Reading a nanobody interface on a Dabb family protein

The target is a Dabb family protein from Propionibacteriales, possibly a single domain of it.

Target sequence: MTAPHQAQPPLQHIVLLKFPQALTATDDAEMRAMVAGWPDAIGSMDELHFGGDLTGERTRGYQYLMFTVFADADTLASYVAHPAHQEFVAWLDARGCERLAFDYYLDESTRFA

Starting nanobody: QVQLQESGGGLVQPGGSLRLSCAASGRTENIYLMSWFRQAPGKEREFVAVAVWSSDKAFYADSVQGRFTVSRDDAKNTVYLQMNSLKPEDTAVYYCAIRTGDYSYNDAEYWGQGTQVTVSA

In silico complex, binder last:
């Protein structure tokens, strides 16, 4: 046990988005296009999924979920600071979007299958 | 732990101009967005403009596009809203807001107290 640093498990970062009114088809497409560009522009995510709620009414008004996995906290911090991500946050703020974020380590204590 | 102070509001005739300032103080090292919102009497607060700190990008509400411009002075931790061709519909209390972030993935949002802009014929 002589290692000065321990590798962290991947970090699960989930964000739900709630707009005060449902987005128009044009805004929805624009939002998805911004996120679709992140693998090329940012390039630090192990996983990126982004989708709209299928069922309605059971999400307390949240309409979208962004699912991301990062190798460690430093890569998550780099993502948060990246200009492409900051522009997305500005885009959300312009539309009154509320966010709910949830993080945990992705390891055997949290992955059961 | 960030304080915001707006200034520069006042009474102006239609077609006139004003420049609002929003000065940030306190723990300002991780600011990444600075925004302007406004609230007219009896209405919901609405988005006006946002400046992205790490780039030259800014976004504007459709109702102010082409008339309002954000700019910033990084040395003073201050953002400005230049408002030209003002209309009576621009009458509102204008609020500055900022977002900060850190390595712990948490965002924090801070709001100023507001500055009154009145555009009266």
């Amino acid at each position: 046990m002589t290692a000065p640093h321990q590798a962290q498990p991947p970090l699960q970062h989930i964000v739900l988005l709630k707009f005060p009114q449902a987005l128009t088809a044009t805004d929805d497409a624009e939002m998805r296009a911004m996120v679709a560009g992140w693998p090329d522009a940012i390039g630090s995510m192990d996983e990126l999924h982004f989708g709209g709620d299928l069922t309605g009414e059971r999400t307390r008004g949240y309409q979208y979920l962004m699912f991301t996995v990062f190798a460690d906290a430093d890569t998550l911090a780099s993502y948060v600071a990246h200009p492409a991500h900051q522009e997305f946050v500005a885009w959300l703020d312009a539309r009154g979007c509320e966010r709910l974020a949830f993080d945990y380590y992705l390891d055997e204590s949290t992955r059961f299958a | 732990q960030v304080q915001l102070q707006e200034s520069g509001g006042g009474l102006v005739q239609p077609g006139g101009s004003l420049r609002l300032s929003c000065a940030a103080s306190g723990r300002t090292e991780n600011i990444y967005l600075m925004s302007w919102f406004r609230q007219a009497p009896g209405k919901e607060r609405e988005f006006v403009a946002v400046a992205v700190w790490s780039s030259d990008k800014a976004f504007y509400a459709d109702s102010v596009q082409g008339r309002f411009t954000v700019s910033r002075d990084d040395a003073k931790n201050t953002v400005y809203l230049q408002m030209n061709s003002l209309k009576p519909e621009d009458t509102a209390v204008y609020y500055c807001a900022i977002r900060t972030g850190d390595y712990s993935y948490n965002d924090a949002e801070y709001w100023g107290q507001g500055t009154q802009v009145t555009v009266s014929a």

The site is a helical stretch from target Val80 to Ala94, beside target strand residues His13 and Arg99. Numbering is sequential along each chain rather than following an antibody scheme. All structures and binding outcomes are computational estimates, and none has been measured. Every substitution is in the binder, and each variant is compared with the parent sequence, the best design so far.

Where does a variant with Val52→Thr, Ser54→Ile and Tyr105→His land relative to the starting sequence? Result: far below it in predicted binding. In the parent, CDR2 residues Val52 and Ser54 respectively touch target Glu87 and hydrogen-bond to target Gln86, a bond isoleucine's side chain cannot make. Tyr105 in CDR3 rests on target Leu11, Ala73 and Leu76. The variant has no reliable pose, and no single substitution can be blamed.

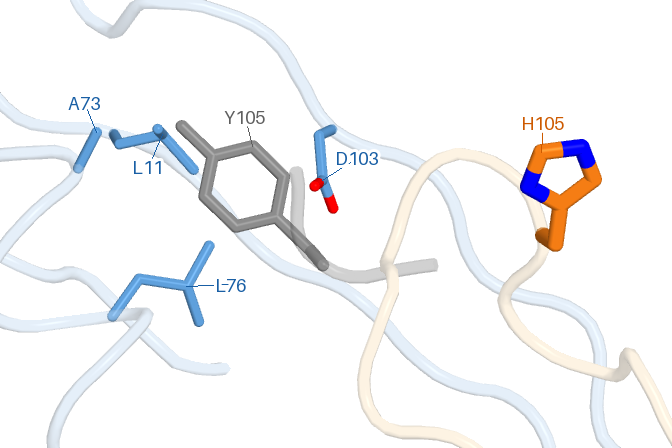
Tyr105→His overlaid on the parent pose near target Leu11, Ala73 and Leu76, with the old side chain gray, the new one orange and target residues blue. Each close-up shows one of several predicted models, with close polar atoms joined by dashes; some don't hold up in repeat predictions, and the text doesn't count them.

Tyr105→Arg with Asn106→Arg: keep or toss? Result: either, as predicted binding is about the same, so the parent stays. Arg105 trades the hydrophobic patch for contact with target Asp103, while position 106 stays unengaged. The tyrosine's packing seems replaceable.

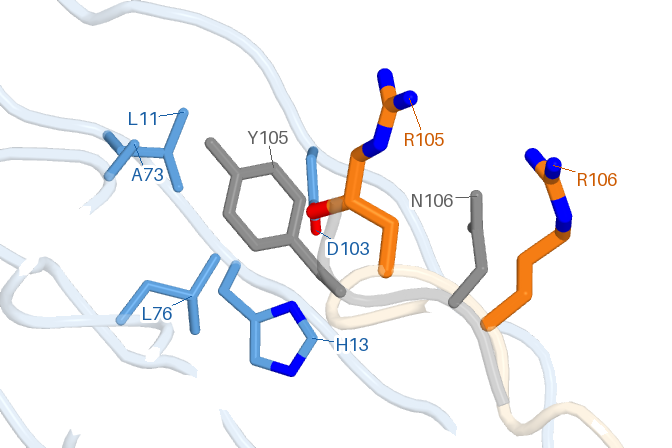
Tyr105→Arg and Asn106→Arg with target Leu11, Leu76 and Asp103.

Does Arg99→Tyr in CDR3 reduce affinity? Result: yes, the predicted loss is large. Binder Arg99 forms a salt bridge with target Asp93, despite lying near the target's own Arg99. Tyrosine cannot supply that charge, which may be why no dependable pose emerges.

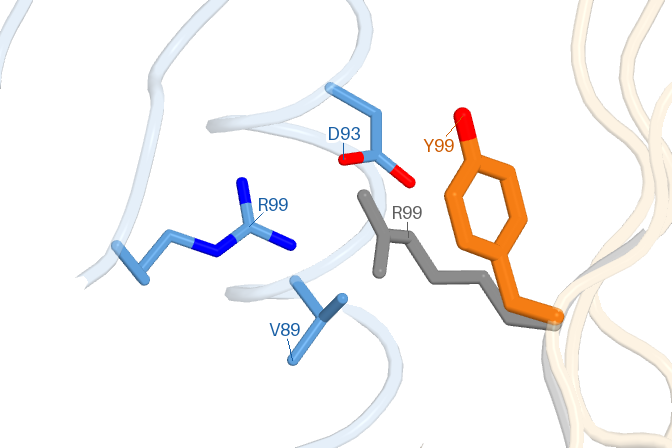
Arg99→Tyr overlaid on the parent pose near target Val89, Asp93 and Arg99.

Does Tyr32→Asn in CDR1 lose or gain affinity? Result: neither, by prediction, and the parent stays. Asparagine keeps contact with target Gln86 but not Val89. Binder Ser54 loses its hydrogen bond, while Ser55 gains one to target Glu87. The aromatic ring appears dispensable.

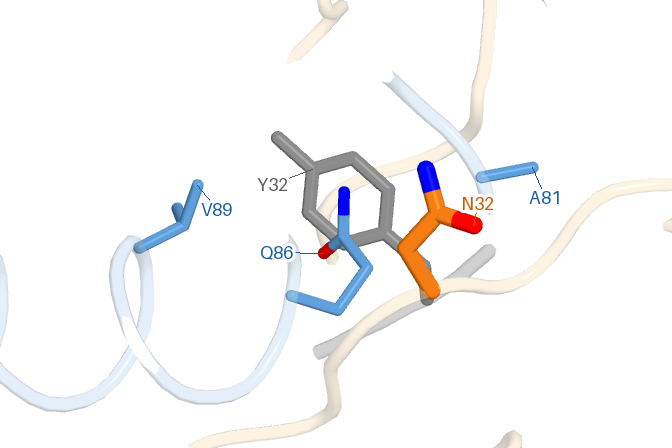
Tyr32→Asn with target Ala81, Gln86 and Val89.

Where does Asn30→Ser in CDR1 land? Result: on par in predicted binding, so it is not adopted. The pose shifts, but neither side chain steadily touches the target.

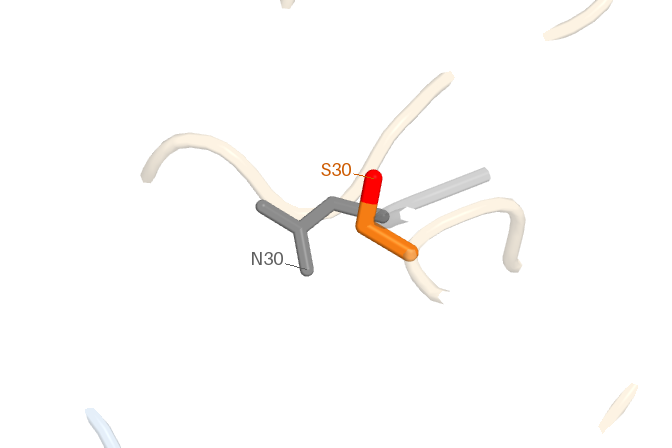
Asn30→Ser, with no target residue close enough to draw.

Val50→Lys, Tyr103→Ile and Tyr105→Phe: keep or toss? Result: toss; predicted binding worsens sharply, with no trustworthy pose. Val50 in CDR2 sits against target Ala90, where a long, charged lysine plausibly fits poorly. The CDR3 changes, at unengaged Tyr103 and at Tyr105, could also contribute.

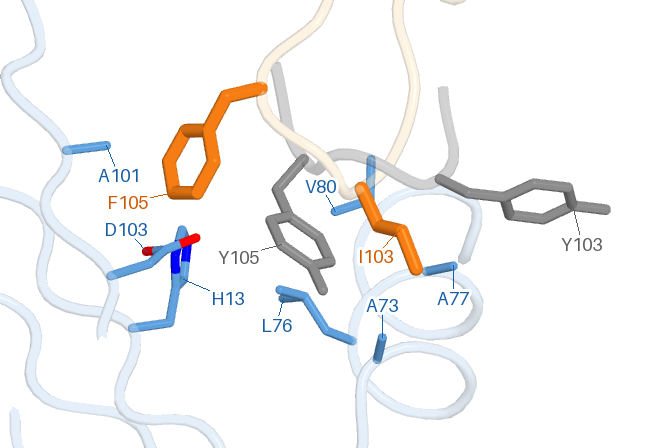
Tyr105→Phe and Tyr103→Ile overlaid on the parent pose near target Ala73, Leu76 and Val80.

Do Leu33→Tyr and Arg99→Asn reduce affinity? Result: yes, greatly in the model, which finds no convincing pose. Leu33 in CDR1 packs against target Val89 and Ala90, where tyrosine may be too bulky, and Asn99 lacks the charge to pair with target Asp93.

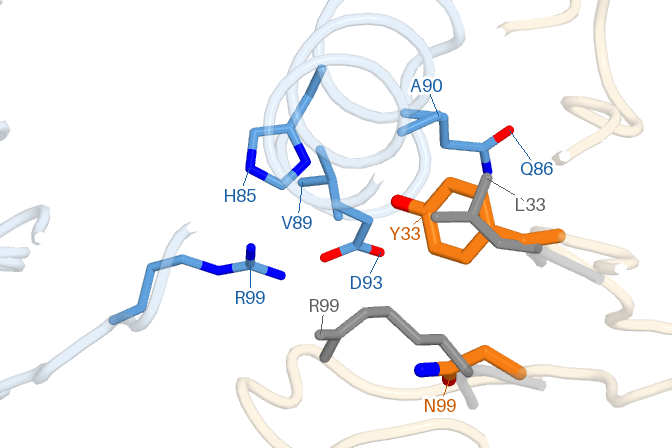
Leu33→Tyr and Arg99→Asn with target Val89, Ala90 and Asp93.

Does a variant with Leu33→Ser, Ser55→Asn and Arg99→Ile lose or gain affinity? Result: it is predicted to lose affinity. The pose shifts, Ser33 gives up the leucine's packing, and Asn55 only grazes target Pro83 and Glu87. Ile99 merely brushes target Asp93, so the missing salt bridge is again a suspect.

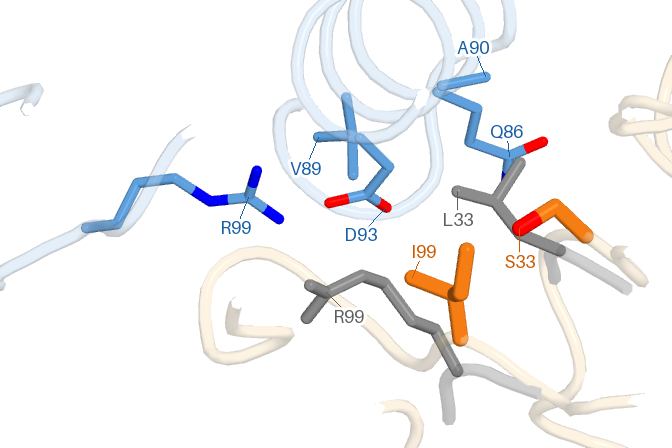
Arg99→Ile and Leu33→Ser with target Val89, Ala90 and Asp93.

Where does Tyr103→Gly in CDR3 land? Result: above the parent in predicted binding, and it becomes the new parent. Neither residue steadily touches the target, and binder Glu109 now approaches the like-charged target Asp93, so contacts do not explain the gain. Glycine may let the loop settle more comfortably.

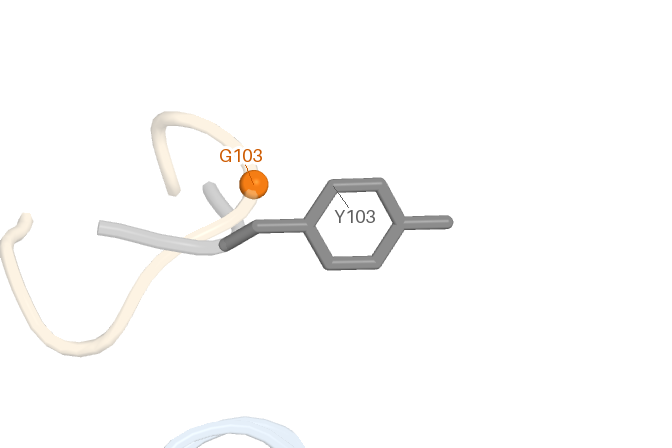
Tyr103→Gly with the old binder overlaid on the new pose and no target residue close enough to draw.

Val52→Met, Arg99→Asn and Tyr105→Leu: keep or toss? Result: toss; predicted binding falls steeply and the pose is unresolved. The variant removes the salt bridge, alters the contact with target Leu76 and lengthens the side chain against target Gln86 and Glu87. Their effects cannot be separated.

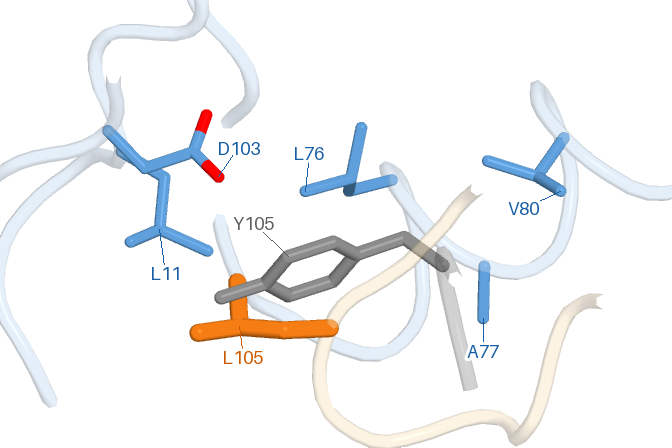
Tyr105→Leu with target Leu11, Leu76 and Val80.

Do Val52→Tyr and Ser54→Lys reduce affinity? Result: yes, by a wide predicted margin, leaving no credible pose. Val52 lies against the helix, and Ser54 touches target Pro83 and hydrogen-bonds to Gln86. Two much larger side chains may crowd this spot.

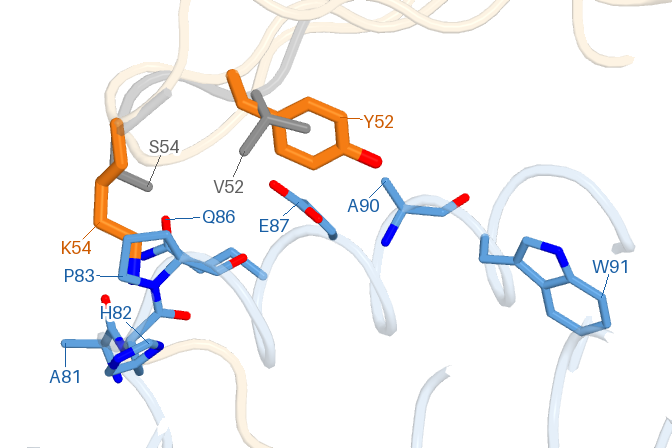
Val52→Tyr and Ser54→Lys overlaid on the parent pose near target Pro83, Gln86 and Glu87.

Does Val52→Ser alone lose or gain affinity? Result: it loses heavily in the prediction. Serine hydrogen-bonds to target Gln86, but valine's packing on target Gln86 and Glu87 disappears, as does binder Lys57's salt bridge to Glu87. Even polar side chains have greasy stems, and covering these seems worth more than the new bond.

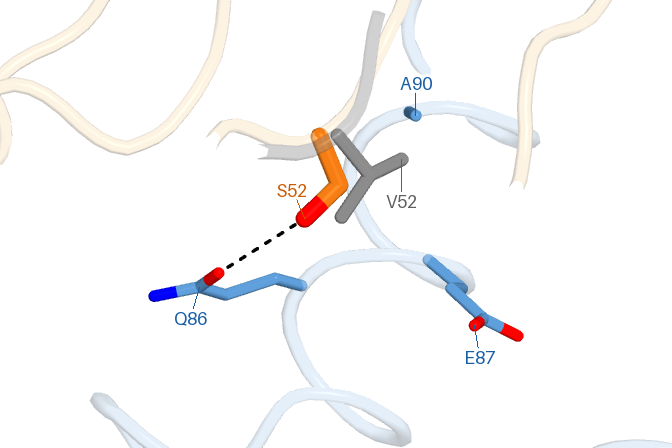
Val52→Ser with target Gln86, Glu87 and Ala90.

Where does a variant with Tyr32→Ala, Ser104→Asp and Tyr105→His land? Result: below the parent in predicted binding. Ala32 keeps target Gln86 but loses Val89, Asp104 drops serine's faint contacts with target Ala77 and Val80, and His105 leaves target Leu76. Several small packing losses may add up.

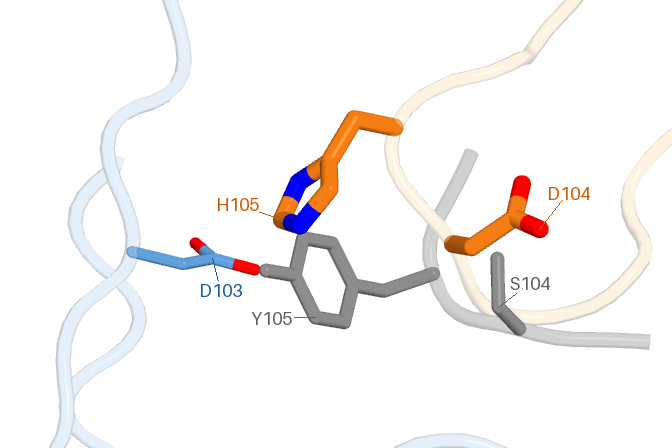
Tyr105→His and Ser104→Asp near target Asp103, with the old binder overlaid on the new pose.

Tyr32→Leu: keep or toss? Result: either; modelled binding is essentially unchanged, and the parent stays. Leucine holds target Gln86 and exchanges Val89 for Ala81. Binder Leu33 also reaches target Gln86 while Ser54 loses its hydrogen bond there, apparently an even trade.

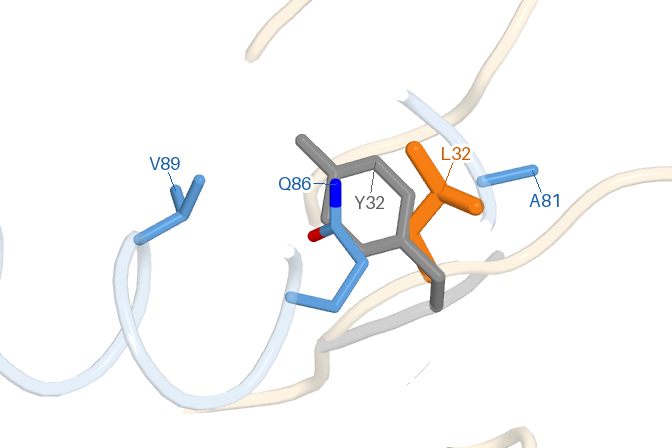
Tyr32→Leu with target Ala81, Gln86 and Val89.

Does Tyr32→Leu combined with Tyr105→Arg and Glu109→Asp reduce affinity? Result: no, it raises predicted affinity, and all three are carried forward. In a shifted pose, Leu32 touches target Ala81 and Gln86, Arg105 leaves target Leu76, and binder Phe59 and Asp102 gain contacts with target Trp91 and Val80, respectively. The shorter Asp109 in CDR3 no longer approaches target Asp93, possibly easing repulsion, though its contribution is not isolated.

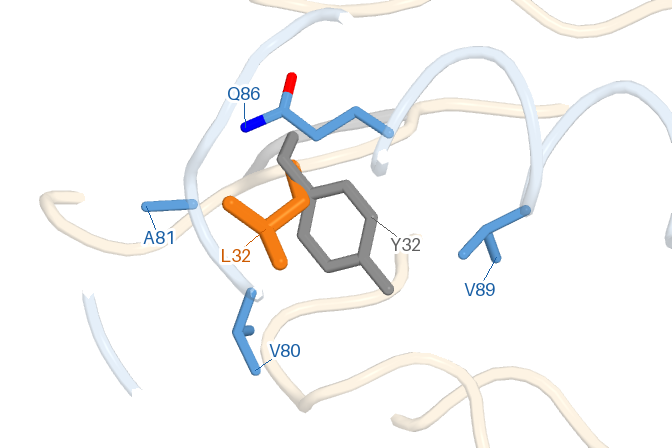
Tyr32→Leu with target Val80, Ala81, Gln86 and Val89.

Does Lys57→Ser in CDR2 lose or gain affinity? Result: neither, in the model, so lysine stays. In this parent, lysine touches target Glu87 without a salt bridge. Serine keeps the contact and adds a hydrogen bond, suggesting that the charge is optional here.

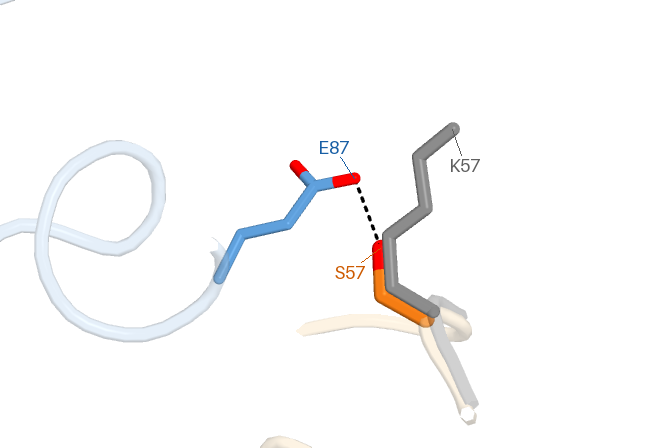
Lys57→Ser with target Glu87.

Where does Asn30→Ser with Asp56→Gly land? Result: above the parent in predicted binding, and both are adopted. Neither position steadily contacts the target, so the cause is unclear. Asn30→Ser was neutral earlier, which hints that glycine eases the CDR2 turn or removes an acid near an acidic surface, but Asp56→Gly is never tested alone.

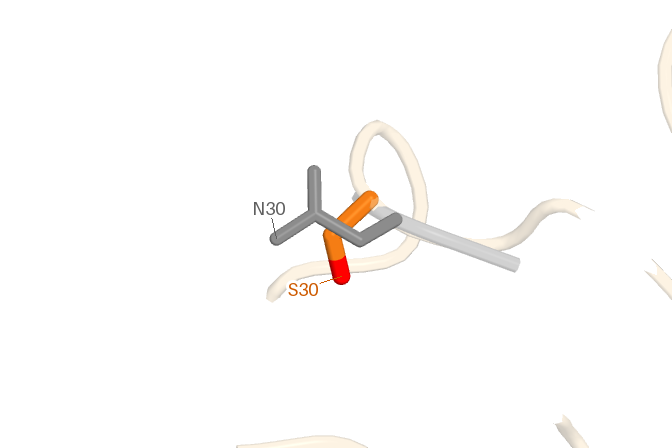
Asn30→Ser, with no target residue within drawing range.

Leu33→Asn with Arg105→Ser: keep or toss? Result: either; expected binding holds level, and the parent stays. Asn33 swaps packing on target Gln86 and Val89 for a hydrogen bond to target Asp93, while Ser105 barely reaches the target. Binder Ser54 and Lys57 regain polar bonds to the helix, perhaps compensating.

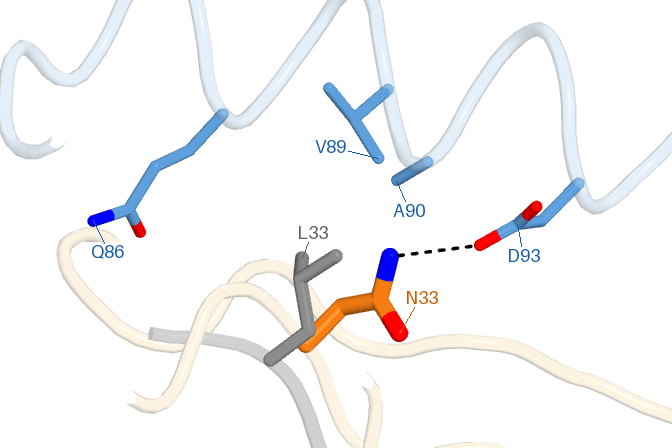
Leu33→Asn with target Gln86, Val89 and Asp93.

Do the reversions Leu32→Tyr, Gly56→Asp and Gly103→Tyr reduce affinity? Result: yes, the predicted drop is large. Tyr32 adds contact with target Val80, and Asp56 stays unengaged. Tyr103 packs on target Leu76 and Val80, but Gly103's backbone hydrogen bond to target Arg99 is gone. Extra packing does not guarantee improvement, and the earlier gains suggest that losing the glycines matters.

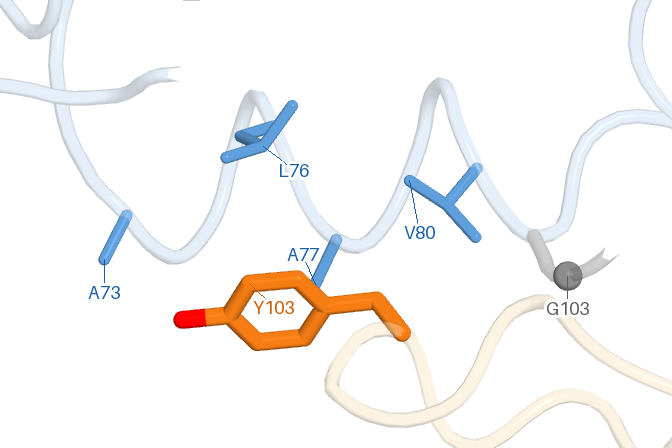
Gly103→Tyr near target Leu76 and Val80, with the old binder overlaid on the new pose.

The best design carries Asn30→Ser, Tyr32→Leu, Asp56→Gly, Tyr103→Gly, Tyr105→Arg and Glu109→Asp. Its interface is confidently modelled, and its predicted binding is far better than the starting nanobody's.

Final sequence: QVQLQESGGGLVQPGGSLRLSCAASGRTESILLMSWFRQAPGKEREFVAVAVWSSGKAFYADSVQGRFTVSRDDAKNTVYLQMNSLKPEDTAVYYCAIRTGDGSRNDADYWGQGTQVTVSA

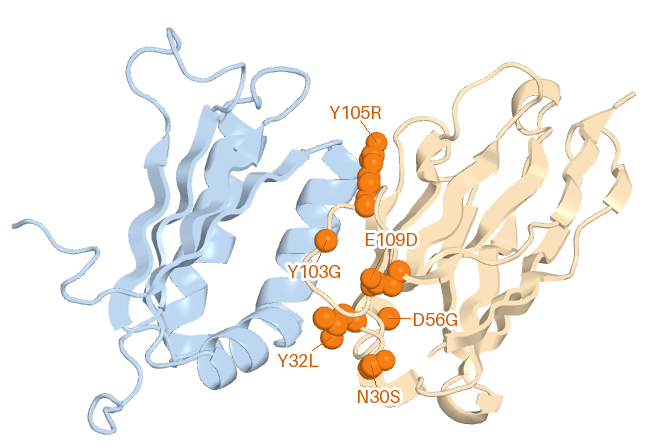
The final complex, with the target pale blue, the binder pale orange and side chains that differ from the start as orange spheres.

What does this target want? The predictions favor arginine at binder position 99, paired with target Asp93, and compact, nonpolar valine at 52, against target Gln86 and Glu87. Every variant replacing either fares worse. Hydrophobic binder residues cover the rest of the helix: Leu32 on Ala81, Leu33 on Val89, Val50 on Ala90, Phe59 on Ala90 and Trp91, and framework Phe47 on Ala94, although the phenylalanines are never varied. Binder positions 32, 33, 57 and 105 can tolerate some polar replacements.

The predictions also favor glycine at binder position 103 and, less certainly, glycine at 56 and aspartate at 109. They argue against removing the charge at 99, trading the packing at 52 for a hydrogen bond and, more tentatively, placing large side chains at 50, 52 or 54.